Designing a minibinder against a DUF3293 domain protein

The target is a DUF3293 domain-containing protein from Thioalkalivibrio.

Target sequence: MAPNSRGNGTPGDVPEAGAELARAYAATHYRIEPPGQAFVLRIGERDPGLEACLQAQSWRQASLLTAWNPRSRIVPEQENRERHARIKYELEQAGWACWPTIHRDPTGHWPDEPGYCVLGMGEADLDPWLIAFGQNAAVLIQPPSAPRLIWHPESRRPVSP

Starting binder: MTREERRLRAIKRLAAMAVEDLVRDGGMSVTDAIEAFLSSLSTSFNREEIRRYLQRRFEKELR

Here is the predicted structure of the unmutated complex.
């Protein structure tokens, strides 16, 4: 297992690793690519164009998921490509339609992470996917609320004494 | 195959992946990983059917 090279949540270092990760996600630009269109989304900022696009296809919500770099650990690119193909396959087998996404750090310090905008997926659907693919969070798009993070179940638990 | 049967098959596949990940990267026993995944499911799934599937799937690791 490759060590976590990103440094957020380095073992034994900082109880605030979750806060730094939340700030990184809040700064991330989520490019979403429905056929023939593109939208760039940020946590906390509604996108009327994307909302209209979803509504035109009768979707009231969607979630952004990635399989890239589990637990914020950089892994070999071939492993990431296999994970990316795997999550798409599993989404299709479960009957979810999706649009491709790219999750981009605007500072350039973290590599782009491809993912999927999973149409119709809501908060109640997310935990098994986060667990199965070892991901810290997903983005829930649920108008009229602004996009927000849904954290992995382990990230929501209180710290043990 | 019905939509419900498809979702059940898909959740079983996710369950196997989750258990492998929780054990390998999460440091859990197989037993604990199975229960952790089951607790993540909405109540619409038959948890006992999925538990039996996982116990069979990981039988060697449980011995």

All structures here, and the effects of each sequence change, come from computer prediction rather than measurement.

Design 1. The starting binder, our first template, receives I11V and L14Y in helix 1. Binder Ile11 touches target Pro128, while Leu14 lies against target Pro128, Trp129 and Ala132. Predicted affinity decreases sharply, and no reliable binding arrangement emerges. Tyrosine may be too bulky for this site, although shortening residue 11 could also contribute. Both substitutions are dropped.

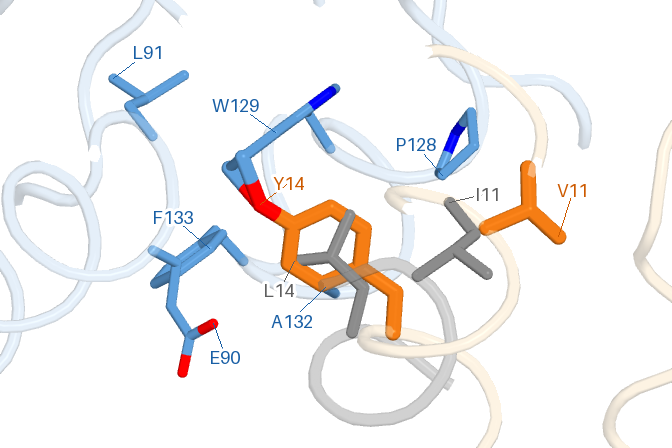
L14Y and I11V near target Pro128, Trp129 and Ala132, with old side chains gray, new ones orange and target residues blue. The close-ups each come from a single predicted structure, whose polar contacts are dashed; the description keeps to bonds found in a majority of the models.

Design 2. G26R replaces a helix 1 glycine that only grazes target Arg71. The modelled interaction gets much stronger, and this becomes the template. Arg26 sits near the similarly charged Arg71, which hardly explains the gain. The benefit may come from adjustments elsewhere: binder Leu14, Ser40 and Leu41 pick up target Glu90, Ile131 and Asp127, respectively, although binder Asp21 loses its salt bridge to Arg71.

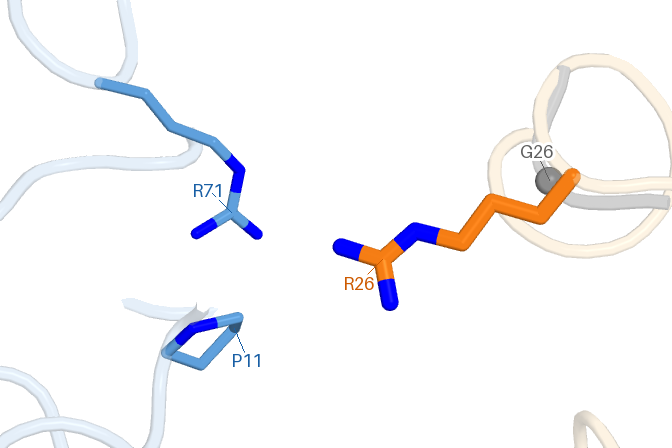
G26R near target Pro11 and Arg71, with the old binder laid onto the new pose.

Design 3. R3I and I11L alter helix 1, where binder Arg3 brushes target Gly95 and Ile11 rests on target Pro128. The design scores below the template, which stays. Ile3 packs on Gly95 and Leu11 still meets Pro128, but binder Leu14 and Leu41 lose their contacts with target Glu90 and Asp127. The altered side-chain shapes may disturb neighboring packing.

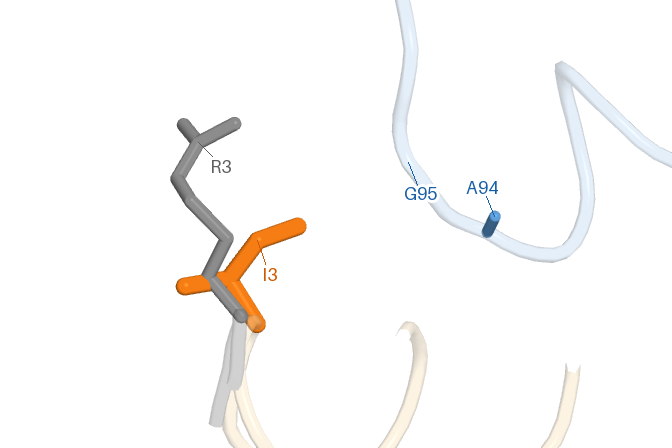
R3I beside target Ala94 and Gly95.

Design 4. R6K and M17L also fall in helix 1. Binder Arg6 contacts target Ala94, and Met17 lies against target Arg86 and Phe133. The pair is predicted to be deleterious and is discarded. Lys6 only skims target Gln93, while Leu17 keeps methionine's partners and adds target Glu90. The binder shifts, pulling its Arg7 and Ile11 off target Trp96 and Pro128. Branched leucine may fit less easily than flexible methionine.

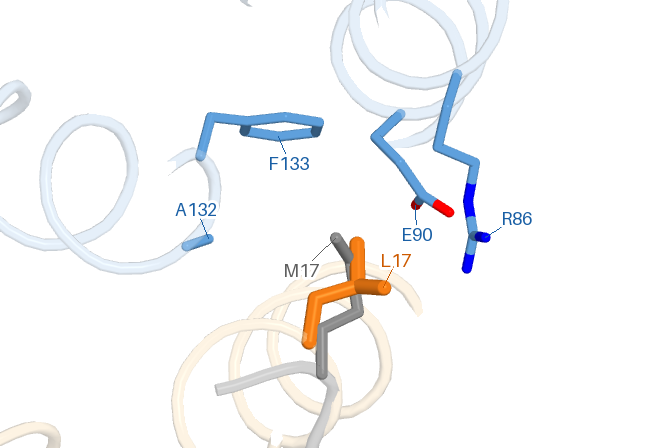
M17L with target Arg86, Glu90, Ala132 and Phe133.

Design 5. F37V and F45L replace two aromatic side chains. Binder Phe37, in helix 2, touches target Ile131, and Phe45, in a loop, touches target Asp125 and Pro128. Predicted affinity is essentially unchanged, so the template stays. Neither smaller residue keeps a steady target contact. New packing, including binder Ala18 on Ile131, may compensate.

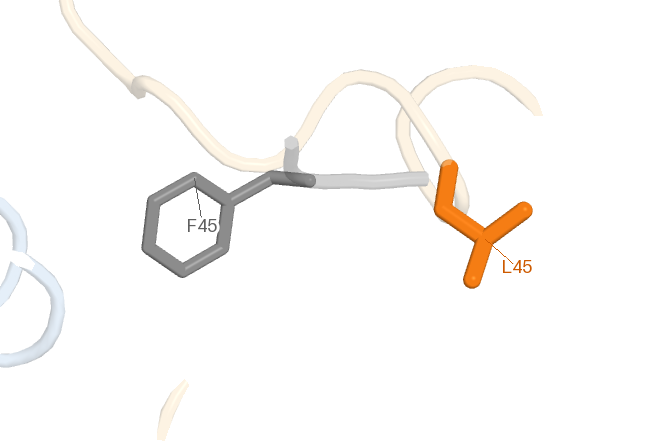
F45L, with the old binder laid onto the new pose and no target residue close enough to draw.

Design 6. L14N is paired with A18I in helix 1. Binder Leu14 sits among target Glu90, Pro128, Trp129 and Ala132, whereas Ala18 is in marginal contact with target Ile131 and Ala132. This design scores far below the template and is set aside, with no dependable placement on the target. Polar asparagine probably suits the largely hydrophobic site poorly, and isoleucine may crowd its edge.

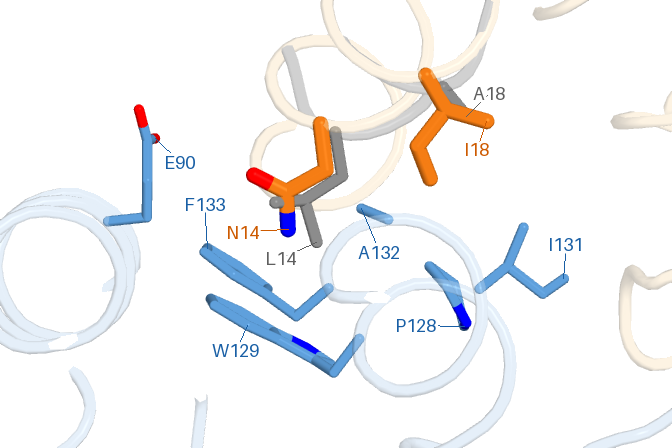
L14N and A18I, laid onto the earlier design's pose, near target Pro128, Trp129, Ile131 and Ala132.

Design 7. R7H changes a helix 1 arginine lying against target Trp96, and F45Y adds a hydroxyl to the ring touching target Asp125 and Pro128. The modelled interaction gets weaker, and neither is kept. His7 still meets Trp96, but Tyr45 has no lasting target contact. Since residue 45 also disengages in design 5 without a net cost, the loss of arginine's long, charged side chain may matter more.

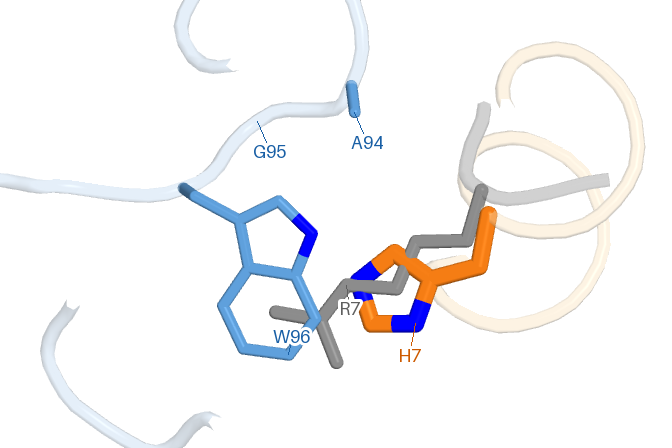
R7H beside target Ala94, Gly95 and Trp96.

Design 8. L14R and S40A replace the binder leucine resting on target Glu90, Pro128, Trp129 and Ala132, and a helix 2 serine touching target Ile131. Predicted affinity decreases steeply, leaving the template in place. The binder finds no convincing position. Burying a charge against hydrophobic residues is the likely problem, though S40A is not tested alone.

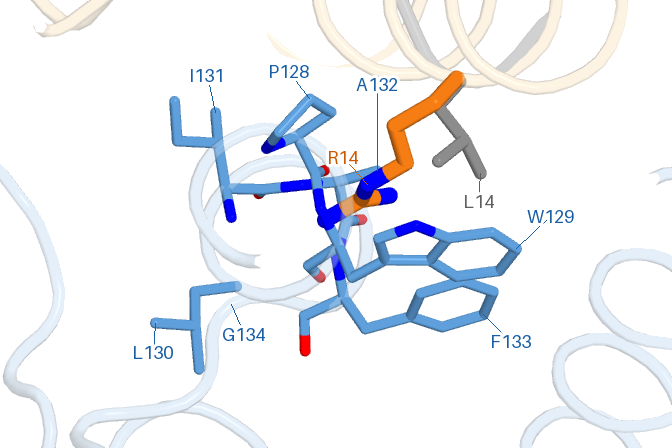
L14R, laid onto the earlier design's pose, near target Pro128, Trp129, Ala132 and Phe133.

Design 9. S40N and L41F sit where helix 2 runs into a loop. Binder Ser40 contacts target Ile131, and Leu41 contacts target Asp127 and Pro128. Together they are predicted to be deleterious and are not retained. Asn40 keeps Ile131 and adds target Pro153, but Phe41 holds only Pro128, and the backbone of binder Ser42 loses its hydrogen bond to Asp127. The larger side chains may displace the loop.

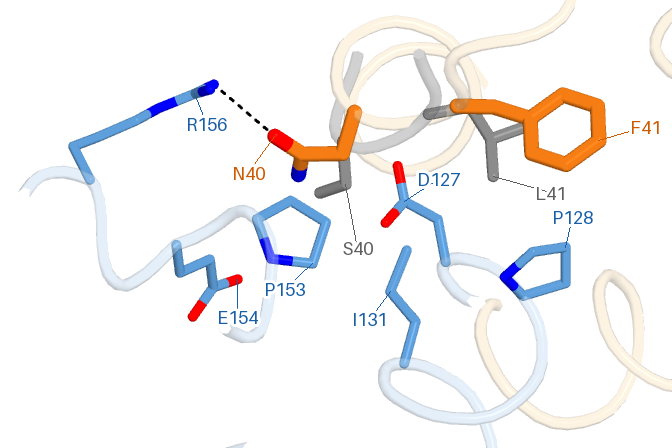
S40N and L41F near target Asp127, Pro128, Ile131 and Pro153.

Design 10. M17W puts a large ring system where the binder's methionine meets target Arg86 and Phe133. It scores below the template and is dropped. Trp17 keeps both partners and adds target Ala132, so its contacts do not explain the decline. Rigid bulk may simply fit less well.

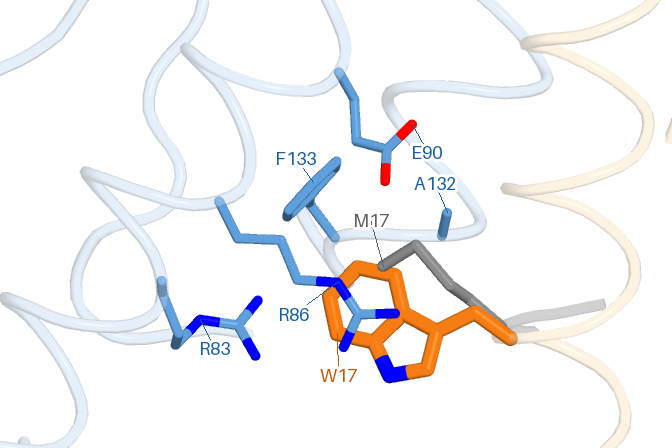
M17W with target Arg86, Ala132 and Phe133.

Design 11. M17D gives the same position, beside target Arg86 and Phe133, a negative charge. The modelled interaction gets much weaker, so methionine stays. Asp17 forms a salt bridge with Arg86 but leaves Phe133. The binder shifts, and its Leu41 and Ser42 lose their contacts with target Asp127. The charge pair apparently cannot replace nonpolar packing.

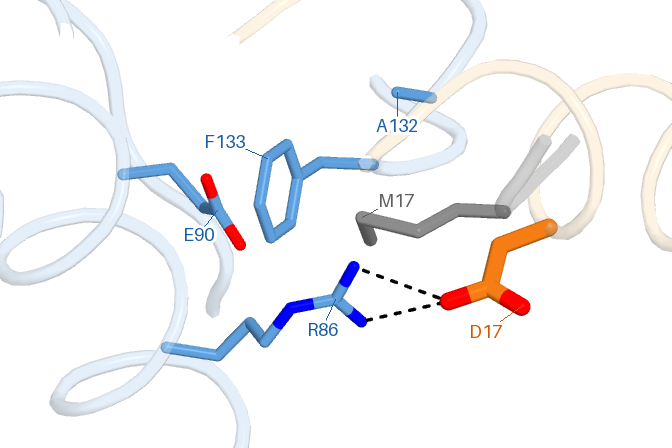
M17D with target Arg86, Glu90 and Phe133.

Design 12. A10V enlarges a helix 1 residue touching target Ala94, while F45L replaces the loop ring lying on target Asp125 and Pro128. Predicted affinity increases, and both substitutions enter the template. Val10 reaches target Glu90, Gln93, Ala94 and Trp129, while Leu45 makes no steady contact. Binder Ser42 also gains another hydrogen bond to target Asp127. Valine plausibly helps by filling space that alanine leaves empty, although it is not tested alone.

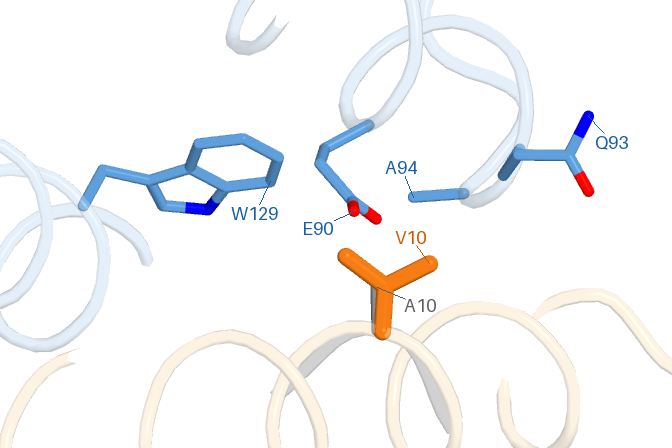
A10V among target Glu90, Gln93, Ala94 and Trp129.

Design 13. E59A and E61Q remove two negative charges from helix 3, where neither glutamate steadily touches the target. The pair is predicted to be neutral and is not adopted. The replacements also stay clear of the target, which probably explains the lack of effect.

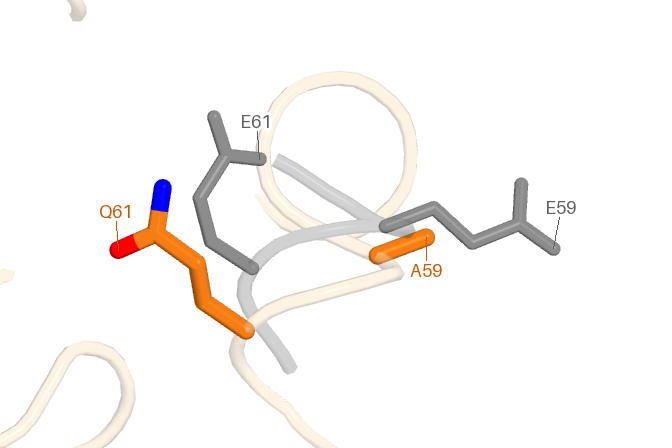
E59A and E61Q, with no target residue close enough to draw.

Design 14. L14V is combined with S42D. Binder Leu14 now contacts target Glu90, Pro128, Trp129, Ala132 and Phe133, while Ser42 hydrogen-bonds to target Asp127. The result scores far below the template and is discarded. Shorter Val14 no longer reaches Glu90 or Phe133. Asp42 loses the hydrogen bonds, perhaps repelled by Asp127, and just brushes target Ala124. Either change could account for the decline.

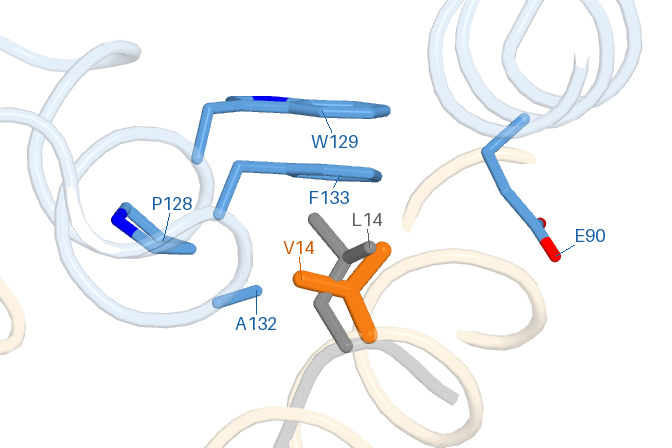
L14V with target Glu90, Pro128, Trp129, Ala132 and Phe133.

Design 15. V10A and M17L change the binder valine lying against target Glu90, Gln93, Ala94 and Trp129, and the methionine against target Arg86 and Phe133. The modelled interaction gets far weaker, and the template stands. Ala10 retains only Ala94, while Leu17 adds Glu90. As in design 4, the binder shifts and its Arg7 and Ile11 leave target Trp96 and Pro128. The repeat suggests that Leu17 drives the shift, with the smaller residue 10 perhaps adding to the cost.

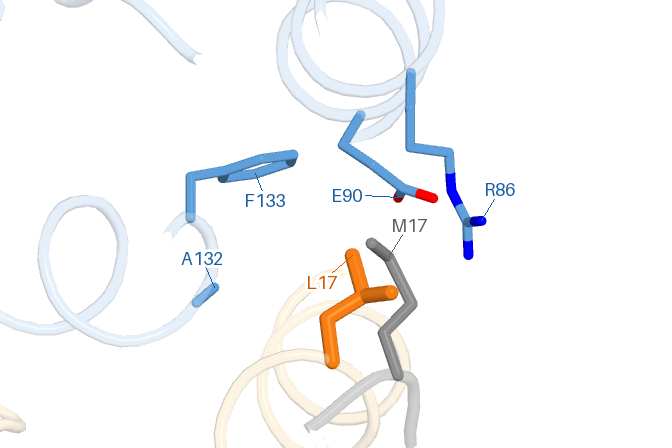
M17L beside target Arg86, Glu90 and Phe133.

Design 16. A36T changes a helix 2 alanine with no persistent target contact. The design scores about level with the template and is not kept. Thr36 makes no steady contact either, so this position probably contributes little to the interface.

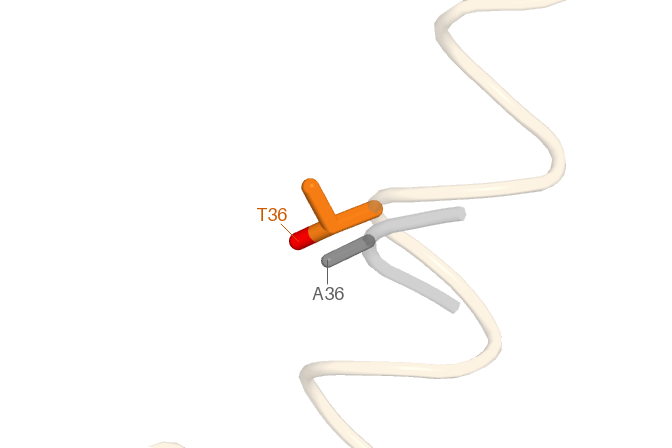
A36T, with no target residue close enough to draw.

The best design overall is design 12, carrying A10V, G26R and F45L. It scores far above the starting binder, and its interface is predicted with confidence.

Final binder: MTREERRLRVIKRLAAMAVEDLVRDRGMSVTDAIEAFLSSLSTSLNREEIRRYLQRRFEKELR

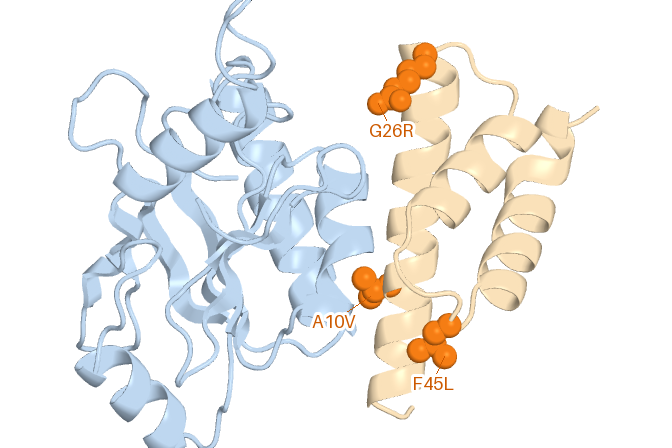
The final complex, with the target pale blue, the binder pale orange and side chains that differ from the start as orange spheres.

The predictions favor a binder whose first helix presents closely fitted nonpolar side chains. Leu14 lies at the center, against target Pro128, Trp129, Ala132 and Phe133. Val10 fills the space by target Ala94 and Trp129, Ile11 covers Pro128, and flexible Met17 spans target Arg86 and Phe133.

Around this core, the favored design has long, positive side chains. Binder Arg6 hydrogen-bonds to the backbone of target Glu92 and Gln93, Arg7 lies on target Trp96, and Arg13 pairs with target Glu90. In the final model Arg26 forms a salt bridge with target Glu154, a possible clue to its predicted benefit despite nearby Arg71. In the binder's loop, the predictions prefer Leu41 on target Pro128 and a small, uncharged Ser42 bonding to target Asp127.

They argue against aromatic, polar, charged or shorter residues at binder position 14, though each was tried alongside another substitution, and against branching, bulk or negative charge at 17. The changes tried at 36, 59 and 61, away from the interface, make little predicted difference.